Binding a MobA-like NTP transferase surface

The surface the binder covered was a patch of helices and loops, part greasy and part charged, on a MobA-like NTP transferase domain-containing protein from a Myxococcales bacterium. The binder was a miniprotein of 65 residues. Every structure here was predicted, and every verdict on binding was drawn from those structures, with nothing measured.

The target sequence: MECPFSMRSILLAGGQSRRFGEPKALILKGNNPLVVDRYRMLQEIDPNPMILAGQIAHKIRAHLPEAEIIEDSQQGPAAAISQLPHQGLHLVMAVDMPHLDGRDLWSFLTFAEGPAILGTEPATLPCILRLPLDLRVGSSLRAQLTAQNAPHLQPADVSTTRLIQFNTKAAWKALIPP

The starting binder: MDPLKFFRKIVKKYKKNKEFAKAHRDITFDLLLYIKENPDKSDDDYIDEFDKLFEEYLKKEKEKK

Predicted starting complex, target first:
Amino acid sequence: MECPFSMRSILLAGGQSRRFGEPKALILKGNNPLVVDRYRMLQEIDPNPMILAGQIAHKIRAHLPEAEIIEDSQQGPAAAISQLPHQGLHLVMAVDMPHLDGRDLWSFLTFAEGPAILGTEPATLPCILRLPLDLRVGSSLRAQLTAQNAPHLQPADVSTTRLIQFNTKAAWKALIPP
Amino acid sequence: MDPLKFFRKIVKKYKKNKEFAKAHRDITFDLLLYIKENPDKSDDDYIDEFDKLFEEYLKKEKEKK
Repeated sequence: MECPFSMRSILLAGGQSRRFGEPKALILKGNNPLVVDRYRMLQEIDPNPMILAGQIAHKIRAHLPEAEIIEDSQQGPAAAISQLPHQGLHLVMAVDMPHLDGRDLWSFLTFAEGPAILGTEPATLPCILRLPLDLRVGSSLRAQLTAQNAPHLQPADVSTTRLIQFNTKAAWKALIPP
Repeated sequence: MDPLKFFRKIVKKYKKNKEFAKAHRDITFDLLLYIKENPDKSDDDYIDEFDKLFEEYLKKEKEKK
């Protein structure tokens, strides 16, 4: 029998990163693209993470041929997620928190009682969302989280230092020194 | 059954415990690893393992102080 836990996760690996200048998902963390590192981390709590990829889907597929990859239609992550034939609570996270780990995410999942956002305002990710989404309430993940009354939660032992995200190469180098 | 409901029941039971709040991250993840390695054990066995993990945490924290 596969893992008995019913929650699936969605790794957001697409989207435009104007400040960073290239896809964040493909920057190397050690010998592997960041998306591979983050996918393997998610596998600690979900044996079958889904990857929502934009224009780089083919490159991600080359590194992770076993992964379920969902190609973005350029209508944003909420639109892409709304097309999935999945029900119930799902964990959603982006690649740009390189120090977040499976222990942090499991703490969040076990602490939450429904839809929720890990961290403080104005964070939207990582989050727990209930599928299917209803695009009538808005086209963004923030609108969906608001409609689901998702609170911000910060379990005491999930350090804010591990929630730090990067948006520039300088910030990346500060988080992952050579 | 939803296994996450099992973990949430345990967490809810201890949510006012200040020592558990400091160890929540490690104890619940270590229990998850135990369950993955022991998928044919009972829920009672998993609860016993949780109690063991929490007692071990409390012992380690006392030794640090």

Two binder helices lay across this patch, around the target helix bearing Trp106 and Thr110. A script chose the swaps, and each mutant was made from and compared with the template, meaning the best design so far.

Mutant 1 had leucine in place of Arg8 and valine in place of Ile35. Arg8 had hydrogen-bonded to the backbone of target Leu109 and Ala112 and rested on Thr110, while Ile35 only grazed target Phe5. The mutant came out behind in the prediction. Leu8 still met Thr110, but the hydrogen bonds were gone, and Val35 made no lasting contact. Exposed backbone favors a polar partner, which may explain the setback.

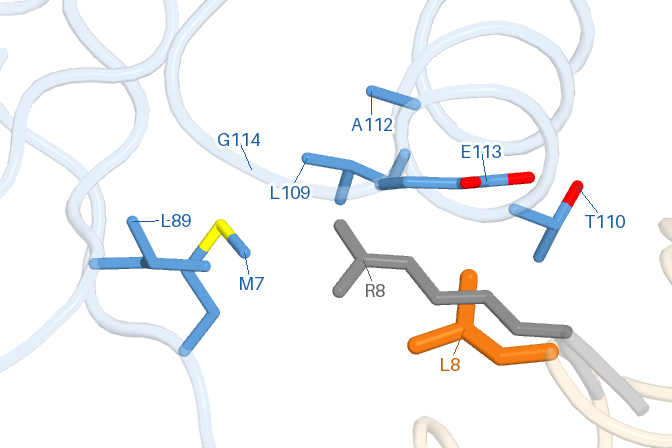
Leucine in place of Arg8 near target Leu109, Thr110 and Ala112, with the old side chain gray, the new one orange and target residues blue, as in all close-ups. Only one of the repeated predictions is pictured each time, with dashes for its possible hydrogen bonds; only those that persist from model to model count as bonds in the text.

Mutant 2 put glutamate in place of Asp2 and serine in place of both Thr28 and Phe29. Asp2 had hydrogen-bonded to target Ser6, and the backbone of Thr28 to target Trp106. Phe29 had lain against target Glu44, Gly102, Arg103 and Trp106. This design was predicted to bind much worse, and it found no reliable placement. Trading a broad ring for a tiny polar group probably left a hollow, though the other swaps may have contributed.

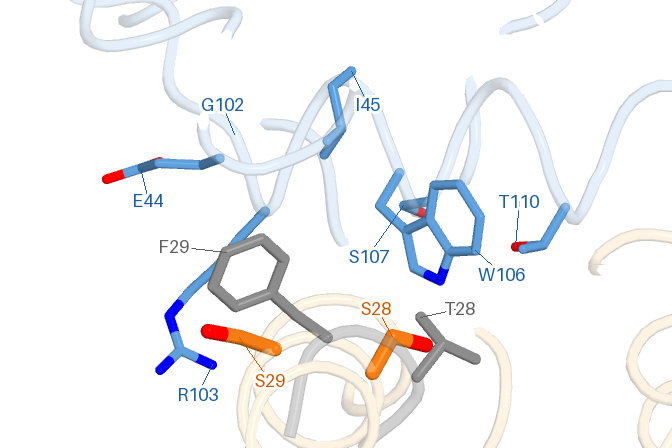
Serine in place of Phe29 and Thr28, overlaid on the template's pose near target Glu44, Arg103 and Trp106.

Mutant 3 carried isoleucine in place of Leu4, asparagine in place of Phe7 and valine in place of Arg8. Leu4 had nestled among target Met7, Trp106, Leu109 and Thr110, and Phe7 had touched target Phe5, Trp106 and Thr110. Arg8 had held the target's backbone. The prediction put the mutant far behind, with no trustworthy pose. A polar group on a greasy patch and a valine unable to donate side-chain hydrogen bonds were both plausible causes.

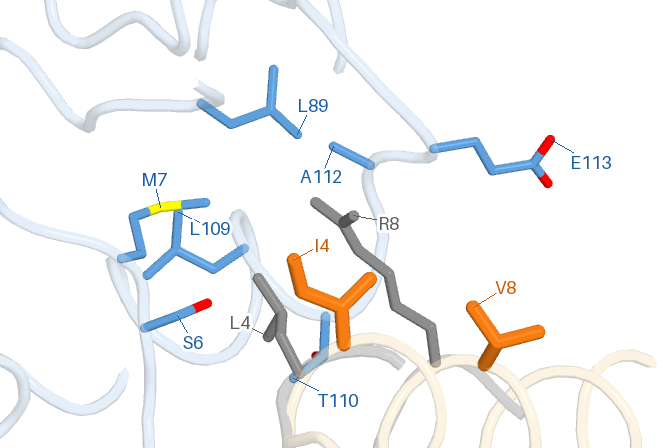
Isoleucine in place of Leu4 and valine in place of Arg8, overlaid on the template's pose near target Met7, Leu109 and Thr110.

Mutant 4 brought methionine in place of Arg8, leucine in place of Ala21 and isoleucine in place of Phe29. Arg8 had bonded to the backbone of target Leu109 and Ala112, Ala21 had brushed target Ala156 and Asp157, and Phe29 had sat beside target Trp106. It was predicted to bind far worse. Its position on the target was uncertain, so the reason remained a guess, but it had given up both a hydrogen-bond donor and an aromatic ring.

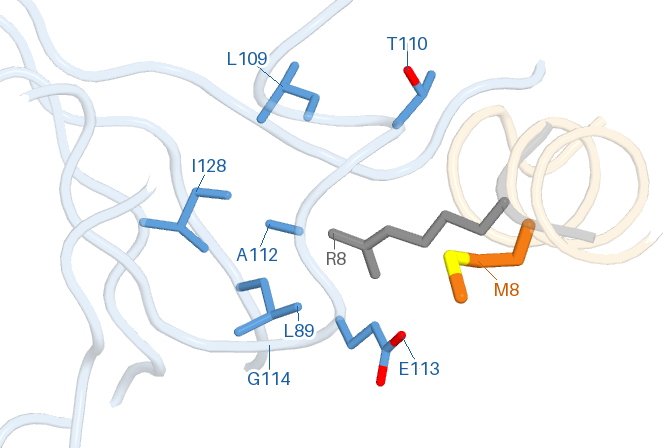
Methionine in place of Arg8, overlaid on the template's pose near target Leu109, Thr110 and Ala112.

Mutant 5 had glutamine in place of Arg8, the partner of the target's Leu109 and Ala112 backbone, and arginine in place of Lys15, which had no regular contact. It came out ahead in the prediction and became the template. Gln8 kept the backbone bonds, suggesting that this spot needed a donor more than a charge. Arg15 lay on target Phe111, hydrogen-bonded to its backbone and formed a salt bridge with target Glu113. That added grip may have supplied the gain, although neither swap was tried alone.

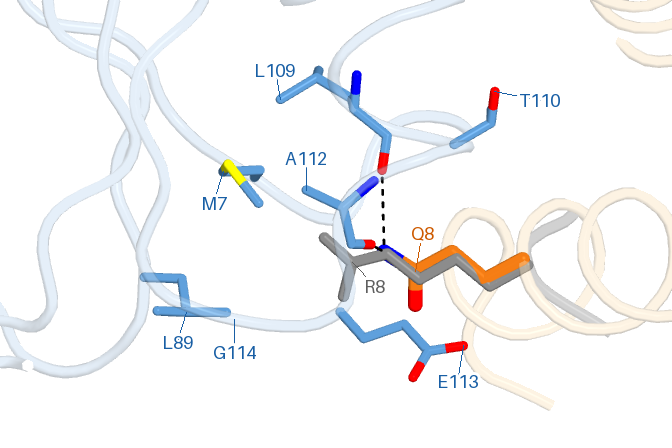
Glutamine in place of Arg8 near target Leu109, Thr110 and Ala112.

Mutant 6 put asparagine in place of Asp2 and glutamate in place of both Arg25 and Asp26. Asp2 had bonded to target Ser6. Arg25 had formed salt bridges with target Asp101 and Asp104, despite the nearby positive charges of Arg103 and Arg162, and Asp26 had paired with target Arg103. The design fell far behind in the prediction, and no convincing complex emerged. Reversing the charge at 25 would have set an acid against the target's aspartates, the likeliest source of trouble.

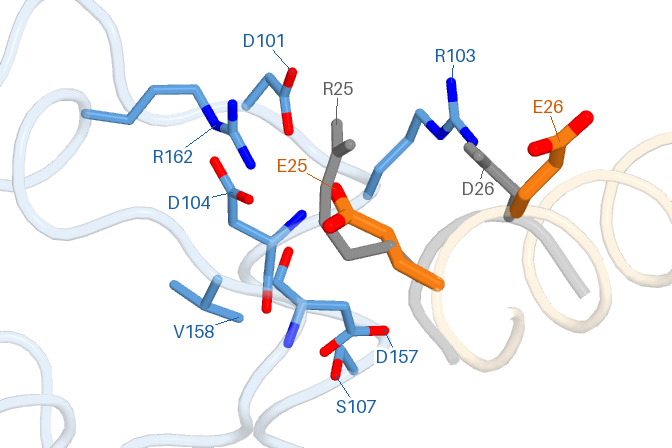
Glutamate in place of Arg25 and Asp26 near target Asp101, Arg103 and Asp104.

Mutant 7 carried tyrosine in place of Arg15, which had engaged target Phe111 and Glu113, and valine in place of Ala23, which had skimmed target Asp157. It was predicted to bind worse. Tyr15 made no persistent contact, and Val23 was as marginal as the alanine. A stiff, neutral ring apparently could not replace arginine's reach and charge.

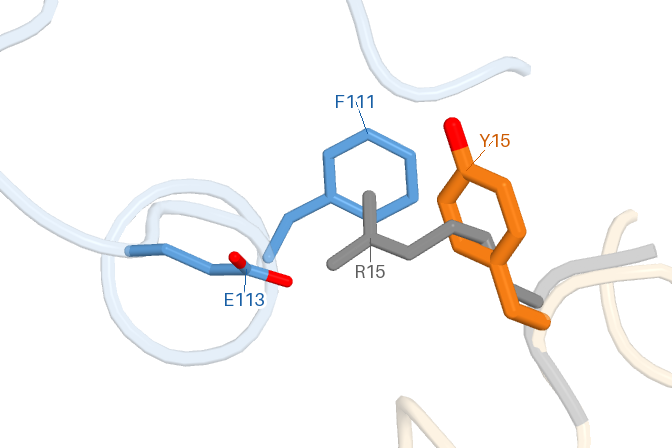
Tyrosine in place of Arg15 near target Phe111 and Glu113.

Mutant 8 had leucine in place of Val11 and asparagine in place of His24. Val11 had touched target Thr110 and Phe111. His24 had hydrogen-bonded to target Ser107 and Thr110, leaned on Ser107 and Phe111, and bonded through its own backbone to Asp157. The prediction left this mutant far behind. Asn24 preserved those hydrogen bonds, yet neither new residue packed against Phe111, and binder Leu4 slipped off Thr110. Hydrogen bonds alone seemed insufficient without cover for the Phe111 ring.

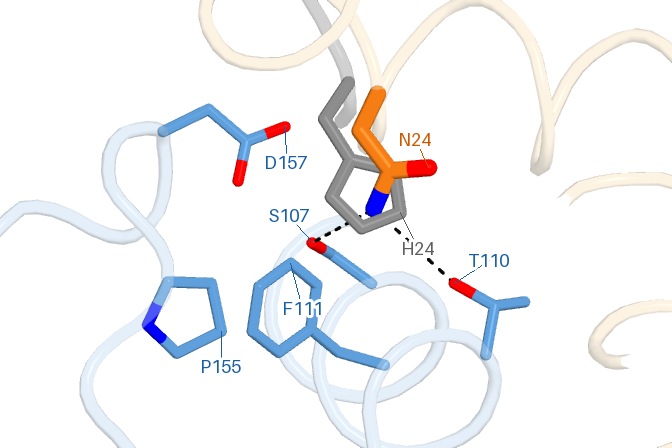
Asparagine in place of His24 near target Ser107, Thr110 and Phe111.

Mutant 9 brought isoleucine in place of Pro3, arginine in place of Lys12 and tryptophan in place of Phe29. In the template, Pro3 had touched target Pro4, Lys12 had paired with target Glu113, and Phe29 had lain among target Glu44, Ile45, Gly102, Arg103 and Trp106. The mutant was predicted to bind much better, and all three swaps were kept. Ile3 now reached Trp106, Arg12 maintained the salt bridge, and Trp29 had the same neighbors as the smaller ring. Fuller burial of Trp106 and its surroundings probably outweighed the loss of a salt bridge between binder Asp30 and target Arg103.

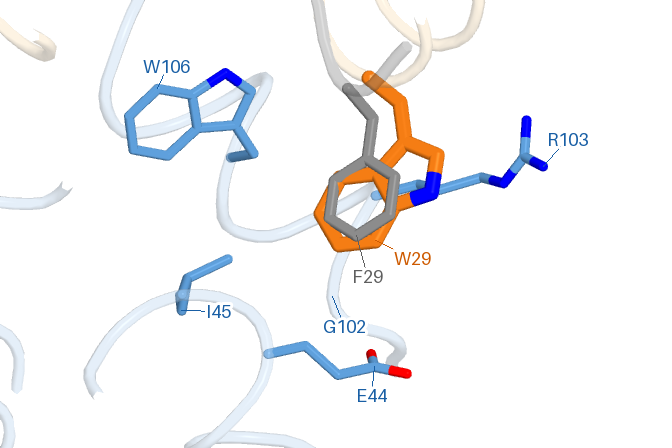
Tryptophan in place of Phe29 near target Glu44, Ile45, Gly102, Arg103 and Trp106.

Mutant 10 put valine in place of Ala23 and tyrosine in place of both Asp26 and Pro39. Ala23 had grazed target Asp157, Asp26 had paired with target Arg103, and Pro39 sat in a loop without a steady target partner. It came out far behind in the prediction. Val23 and Tyr26 only brushed Asp157, and Tyr39 found nothing to hold. The salt bridge was gone, but the contacts alone did not explain so large a drop.

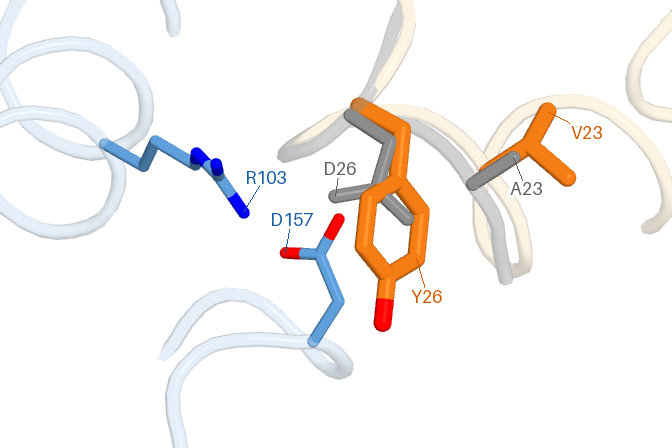
Tyrosine in place of Asp26 and valine in place of Ala23 near target Arg103 and Asp157.

Mutant 11 had valine in place of Phe7, methionine in place of Ala21 and phenylalanine in place of Leu32. Phe7 had rested on target Trp106 and Thr110, Ala21 had scarcely met target Ala156 and Asp157, and Leu32 had touched target Trp106. Predicted to bind better, this design took over as the template. Val7 kept its predecessor's partners, Met21 reached target Phe111, and Phe32 spanned target Phe5, Ile45 and Trp106. The wider nonpolar cover likely made up for binder Arg12 losing its salt bridge and binder Lys36 its hydrogen bond to the backbone of target Glu44.

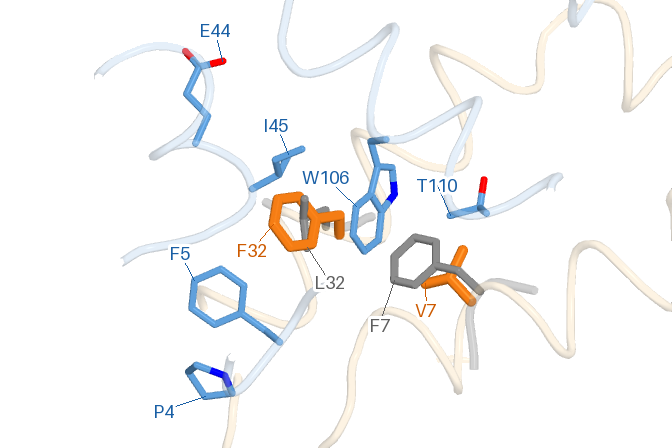
Phenylalanine in place of Leu32 and valine in place of Phe7 near target Phe5, Ile45, Trp106 and Thr110.

Mutant 12 carried lysine in place of Asp26, the partner of target Arg103, and leucine in place of Thr28, whose backbone had bonded to target Trp106. It moved ahead in the prediction, and both swaps were carried forward. Lys26 merely skimmed target Asp157, so the salt bridge to Arg103 proved dispensable, and Leu28 kept the backbone bond. Binder Arg12 regained target Glu113, while binder Met21 and His24 reached target Ala156 and Pro155, respectively, with His24 releasing Thr110. The gain may have come from this resettling, or from leucine's greater liking for a helix.

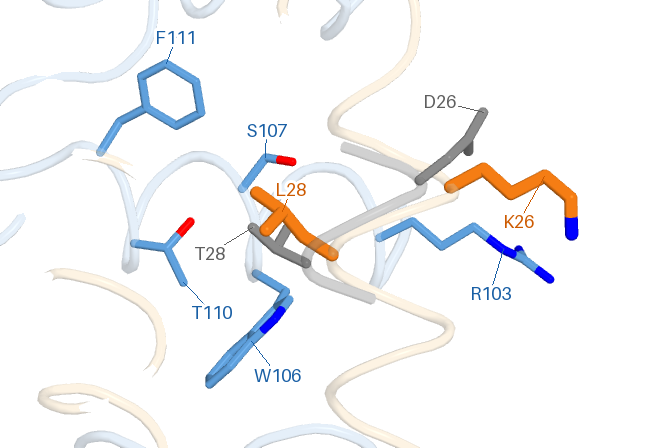
Leucine in place of Thr28 and lysine in place of Asp26 near target Arg103, Trp106 and Thr110.

Mutant 13 put methionine in place of Arg15 and valine in place of both Leu28 and Phe32. Arg15 had bonded to the backbone of target Phe111, Leu28's backbone to target Trp106, and Phe32 had covered target Phe5, Ile45 and Trp106. The design was predicted to bind much worse and had no dependable pose. Valine was probably too short to stand in for the ring, and methionine could not donate arginine's hydrogen bond.

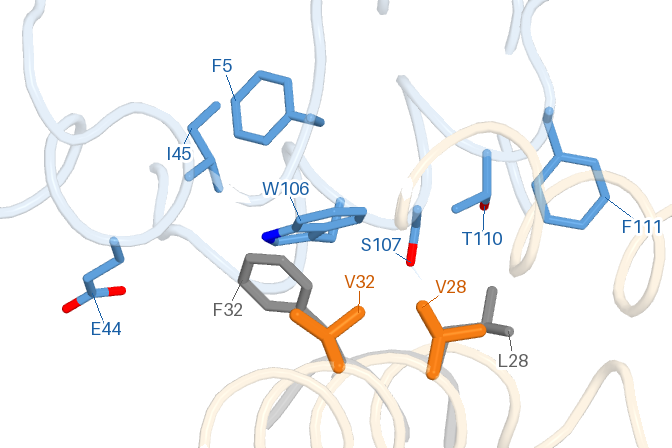
Valine in place of Phe32 and Leu28 near target Phe5, Ile45 and Trp106.

Mutant 14 had alanine in place of His24 and lysine in place of Glu37. His24 had hydrogen-bonded to target Ser107 and the backbone of Ala156 and Asp157, while packing against Phe111, Pro155 and Asp157. Glu37 had no consistent target contact. The mutant landed far behind in the prediction. Ala24 retained only Phe111, binder Met21 lost target Ala156, and Lys37 stayed out of contact. Removing the histidine's link between target helix and loop was the probable cause.

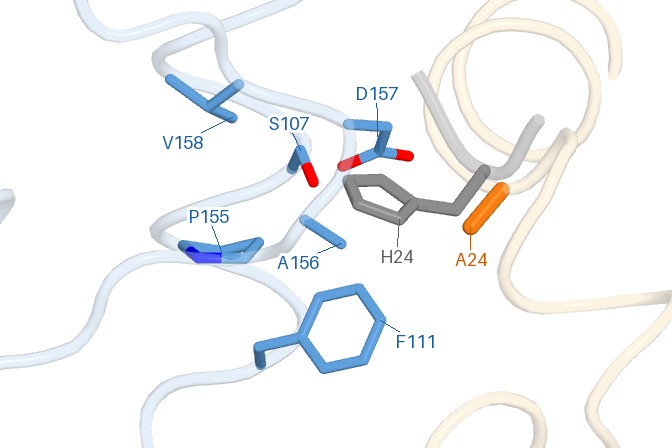
Alanine in place of His24 near target Ser107, Phe111, Pro155 and Asp157.

Mutant 15 brought glutamate in place of Arg12, isoleucine in place of Leu28 and glutamine in place of Phe32. Arg12 had paired with target Glu113, Leu28's backbone had bonded to target Trp106, and Phe32 had lain over target Phe5, Ile45 and Trp106. It was predicted to bind far worse, and its docking was left in doubt. An acid facing Glu113 and a polar amide on the greasy patch could each have been responsible.

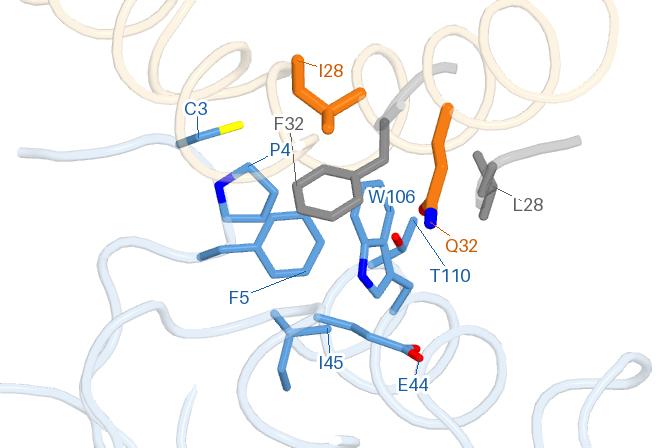
Glutamine in place of Phe32 and isoleucine in place of Leu28 near target Phe5, Ile45 and Trp106.

Mutant 16 carried glutamine in place of Lys5, glutamate in place of His24 and histidine in place of Lys36. Lys5 had no lasting contact, and His24 had linked target Ser107 and Phe111 to the loop at Asp157. Lys36 had touched target Phe5 and bonded to the backbone of target Glu44. This design came out far behind in the prediction. Gln5 remained unengaged, His36 shifted to target Cys3, and Glu24 sat against the like charge of Asp157 without the histidine's hydrogen bonds. Repulsion and lost bonding likely acted together.

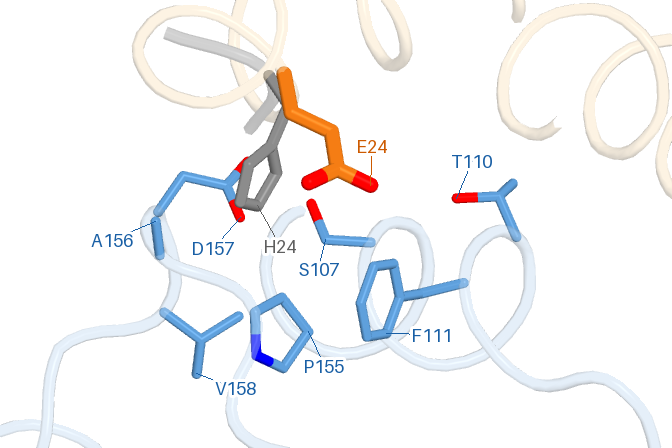
Glutamate in place of His24 near target Ser107, Phe111 and Asp157.

The best design overall was mutant 12, which combined its own swaps with those of mutants 5, 9 and 11. It was predicted to bind far better than the starting binder, with a confidently modelled interface.

Its sequence: MDILKFVQKIVRKYRKNKEFMKAHRKILWDLFLYIKENPDKSDDDYIDEFDKLFEEYLKKEKEKK

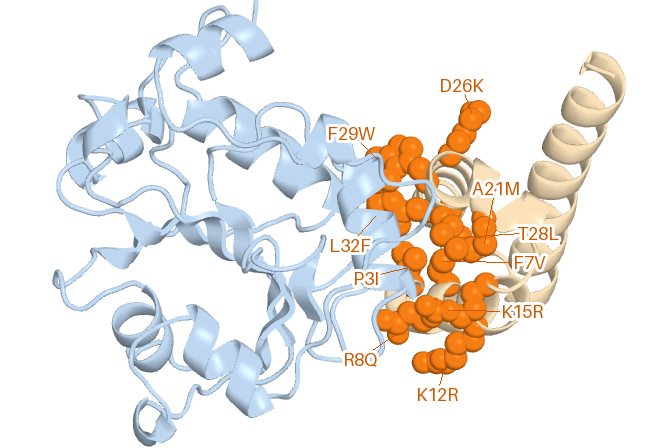
The whole final complex, with the target pale blue, the binder pale orange and side chains that differ from the start as orange spheres.

So what did this target want? Swaps always came in groups, so the lessons for single positions were inferences. The predictions favored nonpolar cover around target Trp106, from binder Ile3, Leu4 and Val7 on one helix and large aromatics, Trp29 and Phe32, on the other. Binder Val11 and Met21 covered target Phe111, and leucine suited position 28.

Around that core, the predictions favored a donor such as glutamine at binder position 8 for the target's exposed backbone, and arginine at 12 and 15 near target Glu113 and Phe111. They favored keeping His24, which both packed and hydrogen-bonded, and Arg25, which faced target Asp101 and Asp104. They argued against acids at binder positions 12, 24 and 25, purely nonpolar side chains at 8, smaller or polar replacements for the rings at 29 and 32, and any of the tested substitutes for His24.